Q: The target is a DUF218 domain-containing protein from Photobacterium: MADRLYQHAQTIWDYHVLNHNLKPADCIVVLGSNDVRVAERAAELFHLGLSSKVLFSGGVGELTQNMFDCSEAEAFASIAMSLGVPQDAILIESRSTNTGENILFSQQLFDQERINPQSILLVQKPFMERRAFATAQVYWANKNLQVTSPRLSFGDYPNEILSFPDIVNVMLGDLQRIDEYPALGYSVKQDIPLDVWHAYEQLVALGFNGHLLKK

The starting binder is a nanobody: EVQVVESGGGLVQPGGSLRLSCAASGFSFIKYRVYIGWYRQAPGNQHERVAIILSSGSAFYPDSVKGRFTISRDNAKNTGYLQMNSLKSEDTAVYYCATYVVSRNLRVYEYWGQGTQVTVSS

Computed backbone of the complex, before any changes:
Amino acid sequence: MADRLYQHAQTIWDYHVLNHNLKPADCIVVLGSNDVRVAERAAELFHLGLSSKVLFSGGVGELTQNMFDCSEAEAFASIAMSLGVPQDAILIESRSTNTGENILFSQQLFDQERINPQSILLVQKPFMERRAFATAQVYWANKNLQVTSPRLSFGDYPNEILSFPDIVNVMLGDLQRIDEYPALGYSVKQDIPLDVWHAYEQLVALGFNGHLLKK
Amino acid sequence: EVQVVESGGGLVQPGGSLRLSCAASGFSFIKYRVYIGWYRQAPGNQHERVAIILSSGSAFYPDSVKGRFTISRDNAKNTGYLQMNSLKSEDTAVYYCATYVVSRNLRVYEYWGQGTQVTVSS
Repeated sequence: MADRLYQHAQTIWDYHVLNHNLKPADCIVVLGSNDVRVAERAAELFHLGLSSKVLFSGGVGELTQNMFDCSEAEAFASIAMSLGVPQDAILIESRSTNTGENILFSQQLFDQERINPQSILLVQKPFMERRAFATAQVYWANKNLQVTSPRLSFGDYPNEILSFPDIVNVMLGDLQRIDEYPALGYSVKQDIPLDVWHAYEQLVALGFNGHLLKK
Repeated sequence: EVQVVESGGGLVQPGGSLRLSCAASGFSFIKYRVYIGWYRQAPGNQHERVAIILSSGSAFYPDSVKGRFTISRDNAKNTGYLQMNSLKSEDTAVYYCATYVVSRNLRVYEYWGQGTQVTVSS
């Protein structure tokens, strides 16, 4: 039973992680959250030379309310600066409260700064890569897009802040959104293989419904 | 009380090696998410970062020391290290260890040591 639950969760995790081969981009765009490892990954990518400019996006999200004394973007930017990313390489978008707003308000900030990146490297949590990528394709259809995340396995990803059940709840909520949001124009359609959908149904039946959309 | 203490500095000939240690107390590298950086300051200059290491073990260096300096950490001993090889007279400086402790609210607290002198001279 526990092995089946874990195998279903692993199947969903593998679906969410896109494993893009990274190329240099005009801007790294970092989607805020409560997971500092995303900011560490962004600093790592900067030091690897994948871009000379990093935009941190995120105000106060559903998962981070009352956890920060500033916006998600500001917290992540502070971490990146501690890791040696220069302040003049950093842009901060701190009004967004969801993935669609992350992208839209990041584009507004590019416009305000009079820059026009043609290629973007998105950084997000591993189990949210697919939805972030699909959402960005709506607003940035004419840009070259890549997505990456902290390079940790599913087994190593839980920590003191983000538990195994927390990850599973978010993964299932994101899968549901991948299924439902294209019809609303919020993201581009992504195929969902039958084995992934079966794993989703099994985990929902076990009670992992904390991030499902409410109807 | 939080303390950060550097050791291992000294006088060395050009081409020589030194290993600096950075011992931390008052917080745990295992319990907290901690970054460790090494900085140096020659008289009349600003601090220059020469290495930084993440909790993951990934490390970054400026071009001036890349290939010669290696940062490492031992979380069980609450200690960071800087291995300095192929030392040049330009490496003469006071070397400082900085630790960056990430709180649960994602606020970063900096703790600096007092510095240890490294002198590269014949």

Where do they meet?

A: On a mostly helical patch of the target. One stretch presents Val36, Arg37, Glu40, Glu44 and His47, another Ala75, Phe76, Ser78, Ile79, Ser82 and Leu83, and a loop adds Asn66 and Met67. Every structure and binding effect here is a computational prediction, not a measurement. Numbering is sequential along each chain, with no antibody scheme.

Q: What does the first round, p.Leu54Asp + p.Val102Ala, do to the nanobody?

A: The predicted effect is negative, so the start remains the current lead. In CDR2, binder Leu54 rests against target Leu83. Aspartate keeps that contact but puts a negative charge near target Glu40, a plausible source of repulsion. Binder position 102 only grazes the target either way, though its share cannot be separated.

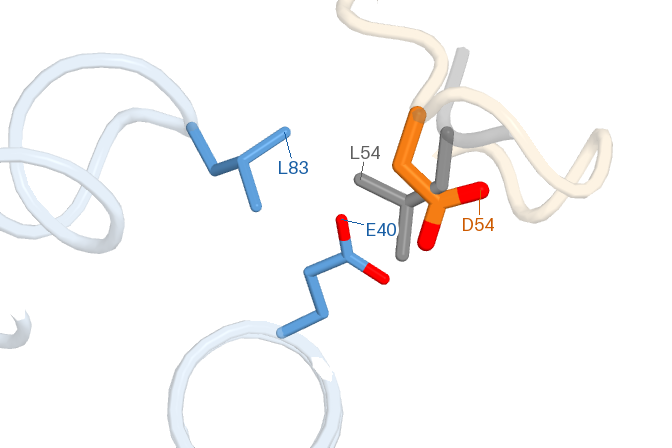
The p.Leu54Asp replacement, with the old side chain gray, the new one orange, and target Glu40 and Leu83 blue. These views use one predicted model apiece and draw its polar contacts as dashes; some don't hold up in repeat predictions, and the text doesn't count them.

Q: What about p.Arg33Asn + p.Ser58Asn + p.Arg107Tyr?

A: A strongly negative predicted effect, with no reliable model of the complex. Binder Arg33, in CDR1, normally forms a salt bridge with target Glu40, Ser58 hydrogen-bonds to target Glu44, and Arg107 brushes target Asp69. Neutral asparagine cannot form that bridge, which may contribute.

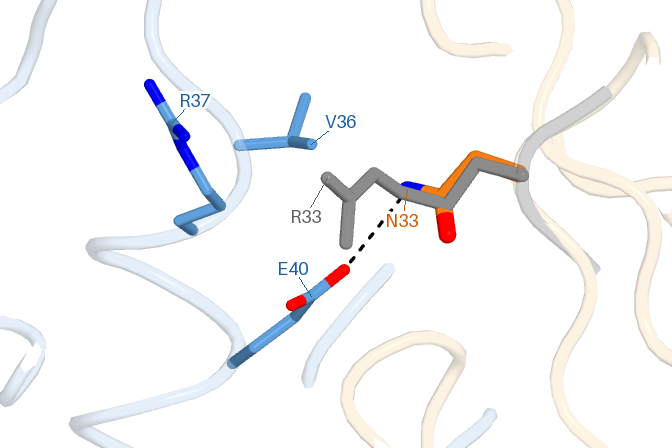
The p.Arg33Asn replacement beside target Val36, Arg37 and Glu40.

Q: And p.Leu106Ser?

A: Its predicted effect is negative. In CDR3, binder Leu106 nestles against target Val36, Phe68 and Ala75, whereas serine reaches only Phe68. A small polar side chain probably leaves this hydrophobic patch poorly covered, outweighing a new contact between binder Leu54 and target Glu44.

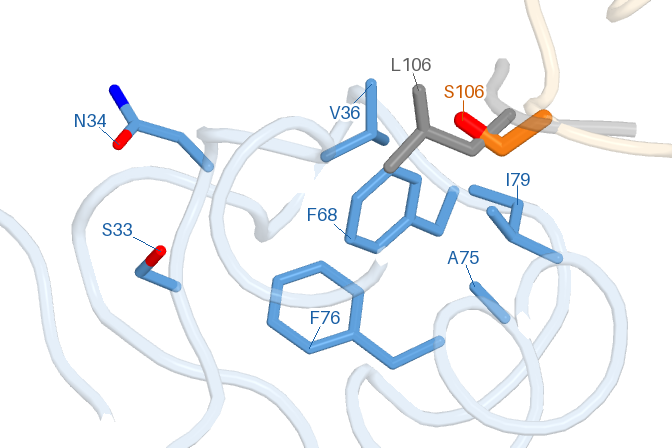
The p.Leu106Ser replacement among target residues including Val36, Phe68 and Ala75.

Q: How does p.Tyr35Phe + p.Phe60Pro fare?

A: The predicted effect is strongly negative, and the nanobody's placement becomes uncertain. Binder Tyr35 hydrogen-bonds to target Glu40 and lies against target Ile79 and Leu83, while binder Phe60 covers target Glu44 and His47. The first replacement removes a hydroxyl; the second removes an aromatic ring and constrains the backbone. Either could be responsible.

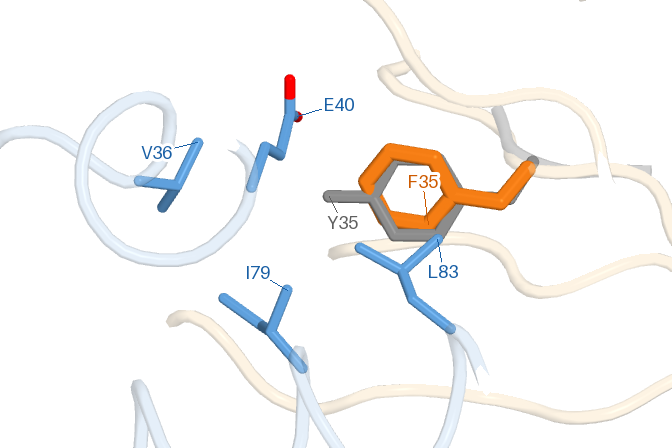
The p.Tyr35Phe replacement with target Val36, Glu40, Ile79 and Leu83.

Q: What comes of p.Phe60Leu + p.Tyr100Arg + p.Arg104Tyr?

A: A large negative effect is predicted. Binder Leu60 still meets target His47 but loses Glu44. Binder Arg100 keeps tyrosine's contact with target Ser82 and adds a hydrogen bond to its backbone, while position 104 skims target Met67 as before. Binder Asn105 also gains a hydrogen bond, to target Asp69. The rings lost at 60 and 100 may matter more than these bonds.

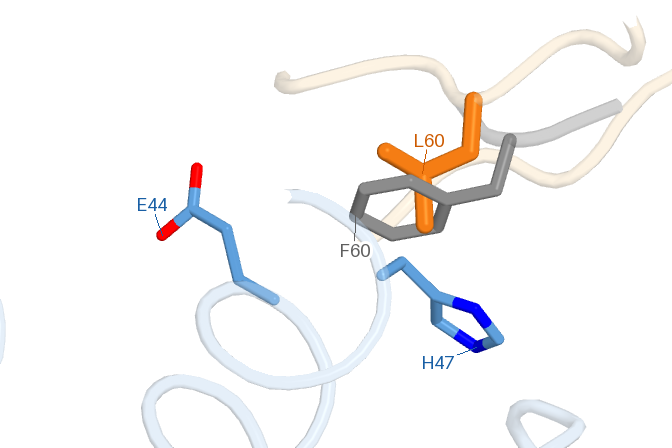
The p.Phe60Leu replacement beside target Glu44 and His47.

Q: What does p.Ser58Thr do?

A: The predicted effect is positive, and this becomes the current lead. Binder Ser58 hydrogen-bonds to target Glu44, whereas threonine hardly reaches it, so the contacts do not explain the gain. Threonine's branched side chain might suit the local backbone better.

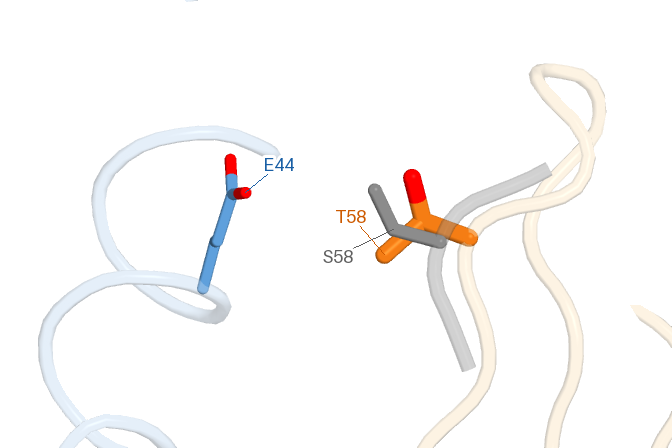
The p.Ser58Thr replacement next to target Glu44.

Q: With Thr58 in place, what about p.Tyr32Ser + p.Ser103Asp?

A: This round has a positive predicted effect, and both replacements join the current lead. Neither position holds a lasting contact with the target, before or after. Binder Val102 now settles against target Ile79, suggesting an indirect benefit through loop shape that cannot be assigned to either replacement.

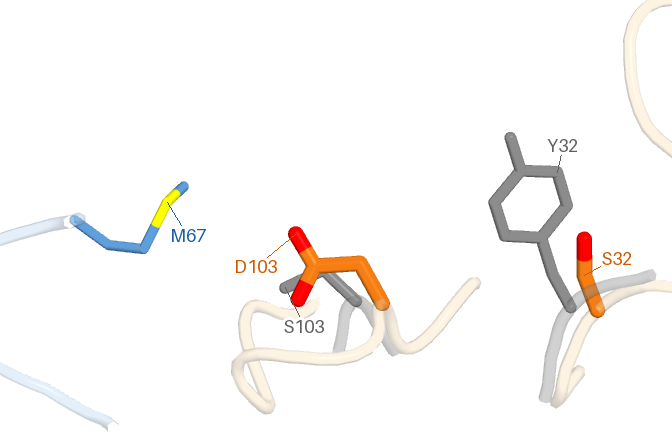
The p.Tyr32Ser + p.Ser103Asp replacements with target Met67.

Q: And p.Ile52Tyr + p.Tyr109Met?

A: The predicted effect is strongly negative. Binder position 52 touches target Leu83 with either side chain, and position 109 has no stable partner. Elsewhere, binder Val102 loses target Ile79 and binder Leu106 loses a contact with target Phe76. The bulkier tyrosine may shift the nanobody, or the methionine may reshape CDR3.

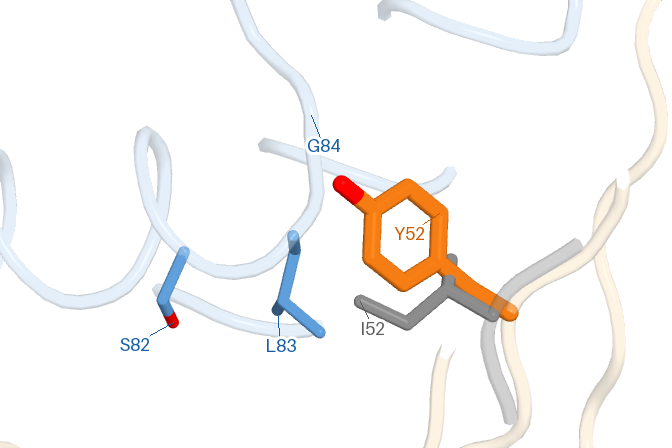
The p.Ile52Tyr replacement near target Ser82, Leu83 and Gly84.

Q: What if the pairing is p.Ile52Tyr + p.Tyr100Val?

A: That also has a strongly negative predicted effect, with no dependable arrangement to inspect. In the current lead, binder Ile52 meets target Leu83 and binder Tyr100 meets target Ser82. Two setbacks make Tyr52 suspect, but neither isolates it.

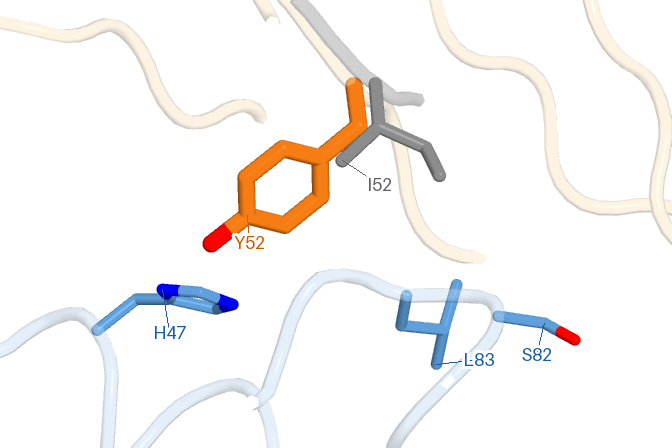
The p.Ile52Tyr replacement with target His47, Ser82 and Leu83.

Q: How about p.Tyr100Gln + p.Arg107Val?

A: The prediction is a large negative effect. Binder Gln100 only brushes target Ser82, where the tyrosine sits snugly, and binder Val108 loses target Ile79. Position 107 goes from no stable contact to a faint one with target Met67. Losing the broad ring is a plausible cause, though the replacements are not separated.

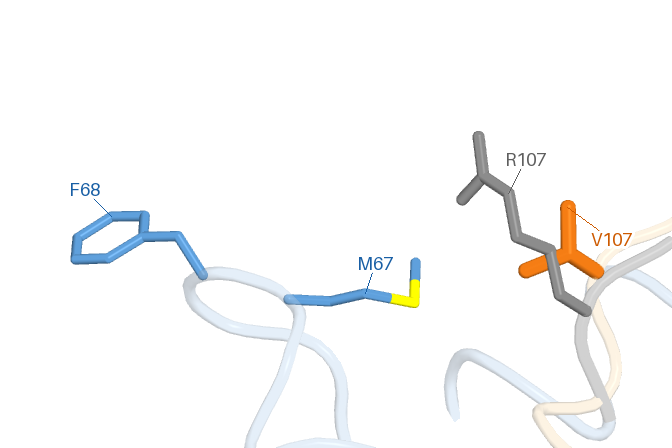
The p.Arg107Val replacement near target Met67 and Phe68.

Q: What happens with p.Phe60Asn + p.Val108Ile?

A: The predicted effect is negative by a wide margin, and the modelled complex is too uncertain to read. Binder Phe60 normally lies across target Glu44 and His47, and binder Val108 against target Ile79. Trading a ring for a small amide is the more drastic change, but isoleucine could contribute.

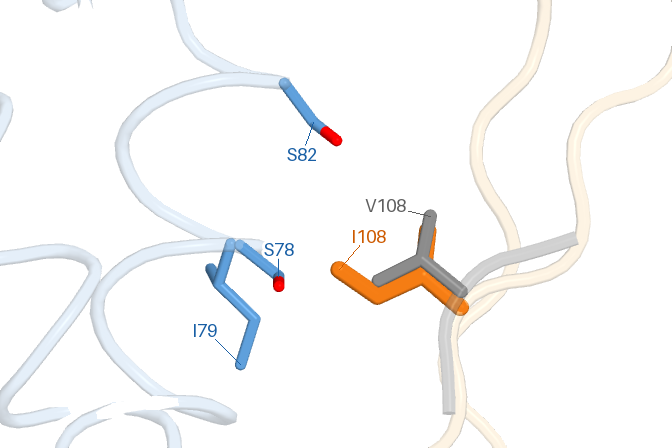
The p.Val108Ile replacement beside target Ser78, Ile79 and Ser82.

Q: And with p.Arg33Tyr + p.Tyr100His?

A: A strongly negative effect is predicted. Binder Tyr33 keeps target Val36, leans on target Arg37 and Ile161, and hydrogen-bonds to target Asn159, but the Glu40 salt bridge disappears. Binder His100 retains target Ser82. Binder Ile30, Arg49 and Ser55 gain contacts, while Leu106 loses target Phe76. The additions apparently fail to offset the losses.

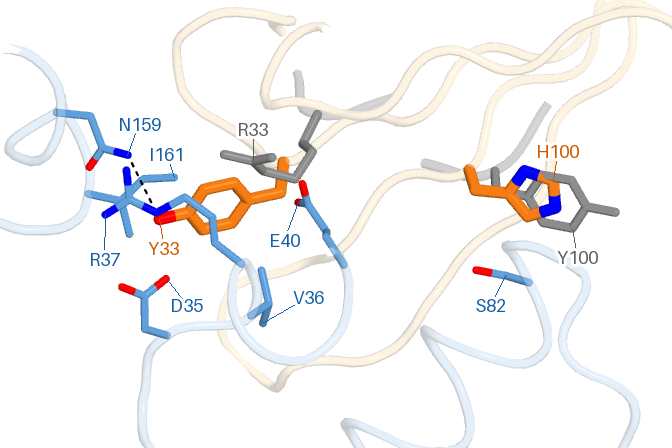
The p.Arg33Tyr + p.Tyr100His replacements with target residues including Arg37, Glu40, Ser82 and Asn159.

Q: What does p.Val108Leu do?

A: Its predicted effect is about neutral, so the current lead keeps valine. The longer binder side chain meets target Ser82 instead of Ile79, seemingly an even trade along the helix.

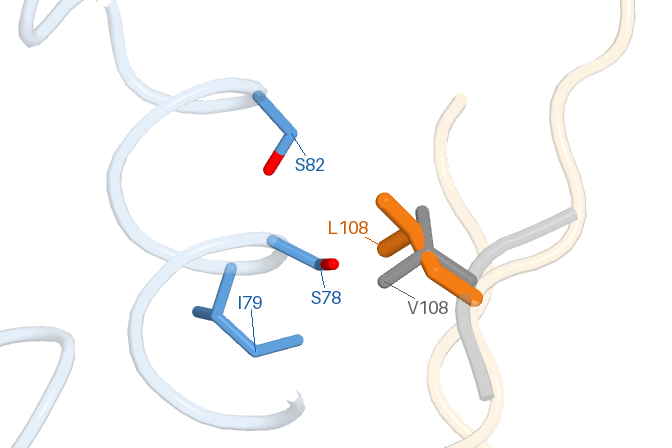
The p.Val108Leu replacement alongside target Ser78, Ile79 and Ser82.

Q: And p.Arg33Tyr by itself?

A: Alone, it has a strongly negative predicted effect. The tyrosine again contacts target Val36, Arg37, Ile161 and Asn159. Binder Ser55 gains a hydrogen bond to target Glu40, and Arg49 one to the backbone of target Ser82, while Val108 loses target Ile79. Arginine's salt bridge therefore seems worth more than these neutral contacts, even with the like charge of target Arg37 nearby.

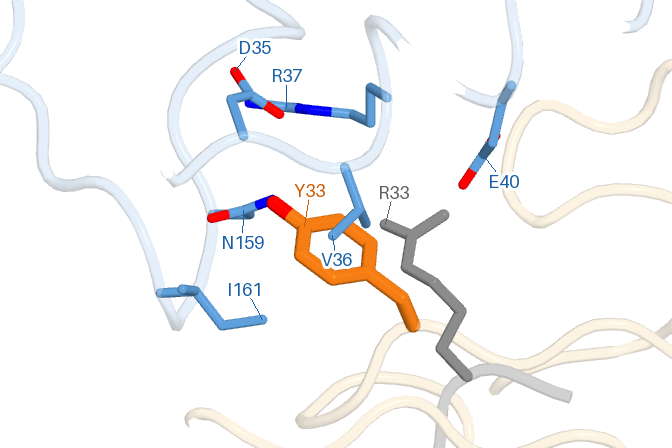
The p.Arg33Tyr replacement among target residues including Val36, Arg37, Glu40, Asn159 and Ile161.

Q: How does p.Arg33Ile + p.Val108Leu compare?

A: The predicted effect is strongly negative. Binder Ile33 keeps target Val36 but cannot pair with Glu40. Binder Leu108 leaves target Ile79 and merely grazes Ser78 and Ser82, and binder Leu106 loses target Phe76. Since Leu108 alone is about neutral, losing the arginine is the likelier cause.

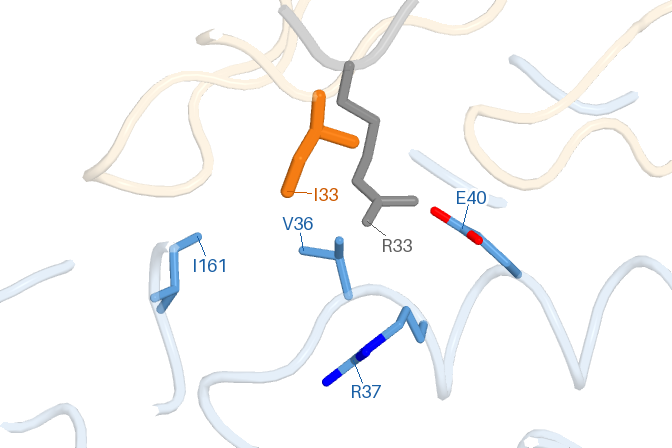
The p.Arg33Ile replacement with target Val36, Arg37, Glu40 and Ile161.

Q: What about p.Phe60Leu + p.Tyr100Leu + p.Arg107Asn?

A: This round's predicted effect is strongly negative, with no trustworthy placement. Binder Arg107 has no stable contact to lose, whereas Phe60 covers target Glu44 and His47, and Tyr100 target Ser82. Leucine may substitute poorly for those flat rings, although no single replacement can be blamed.

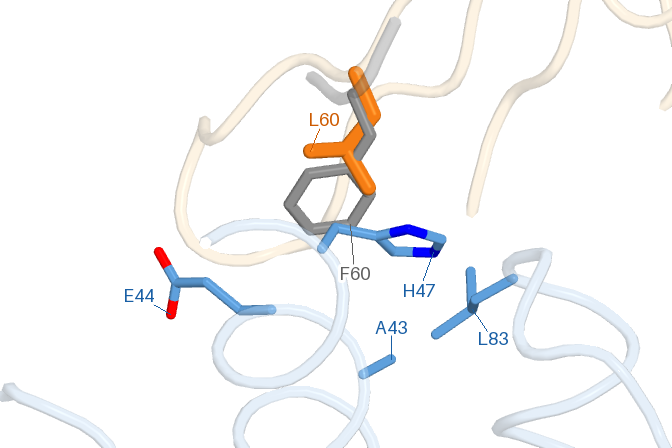
The p.Phe60Leu replacement near target Ala43, Glu44, His47 and Leu83.

Q: And p.Leu54Met + p.Asn105Trp + p.Val108Leu?

A: Together they have a positive predicted effect, and all three enter the current lead. Binder Met54 keeps leucine's contacts with target Glu40 and Leu83. Binder position 105 moves from target Met67 to Asn66, and position 108 from target Ile79 to Ser78 and Ser82. Given Leu108's neutrality alone, the gain may come from flexible methionine, broad tryptophan or the combination.

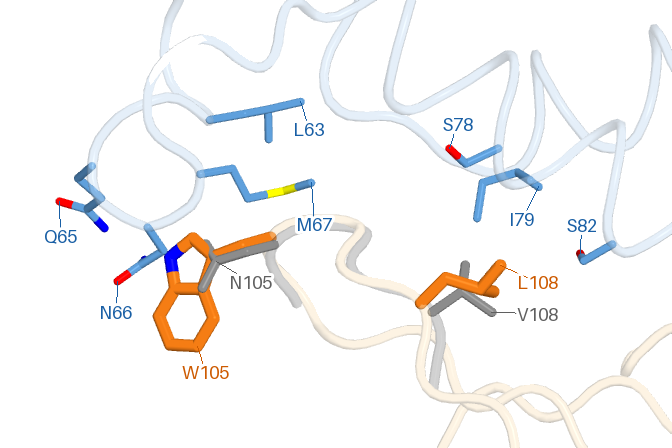
The p.Asn105Trp + p.Val108Leu replacements with target residues including Asn66, Met67, Ser78 and Ser82.

Q: From there, what does p.Met54Trp do?

A: A large negative effect is predicted, and no convincing complex emerges. Binder Met54 fits against target Glu40 and Leu83, where a rigid double ring is probably too bulky. Methionine stays.

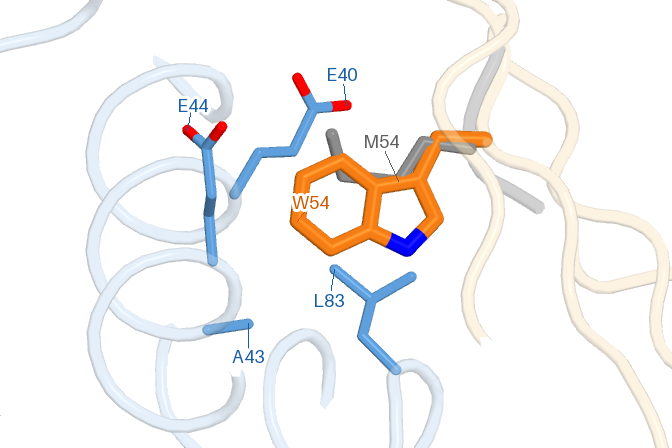
The p.Met54Trp replacement beside target Glu40, Ala43, Glu44 and Leu83.

Q: Which design ranks highest?

A: The one carrying p.Tyr32Ser + p.Leu54Met + p.Ser58Thr + p.Ser103Asp + p.Asn105Trp + p.Val108Leu. Its predicted effect relative to the start is strongly positive, and its interface is modelled with confidence.

Its sequence is: EVQVVESGGGLVQPGGSLRLSCAASGFSFIKSRVYIGWYRQAPGNQHERVAIIMSSGTAFYPDSVKGRFTISRDNAKNTGYLQMNSLKSEDTAVYYCATYVVDRWLRLYEYWGQGTQVTVSS

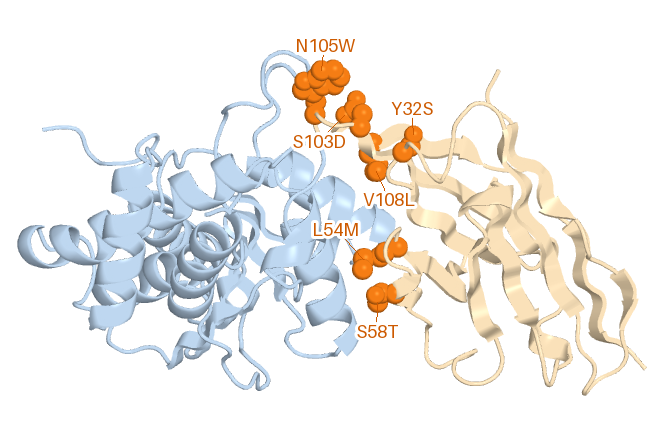
The whole final complex, with the target pale blue, the binder pale orange, and side chains that differ from the start as orange spheres.

Q: So what does this target want from a binder?

A: The predictions favor giving target Glu40 both a salt bridge, from binder Arg33, and a hydrogen bond, from binder Tyr35. They also favor hydrophobic cover, with binder Leu106 against target Val36, Ala75 and Phe76, and medium-sized, uncharged side chains at binder 52 and 54 against target Leu83. Binder Phe60 seems suited to target Glu44 and His47, and binder Tyr100 to target Ser82, though the evidence for positions 35, 52, 60 and 100 comes only from combined replacements.

Around that core, they favor binder Thr58, Ser32 with Asp103, and Met54 with Trp105 and Leu108, although position 108 accepts valine or leucine. They weigh against removing the charge at 33, shrinking 106 to serine, placing tryptophan or probably an acid at 54, and giving up the rings at 60 and 100, even when new hydrogen bonds appear in exchange.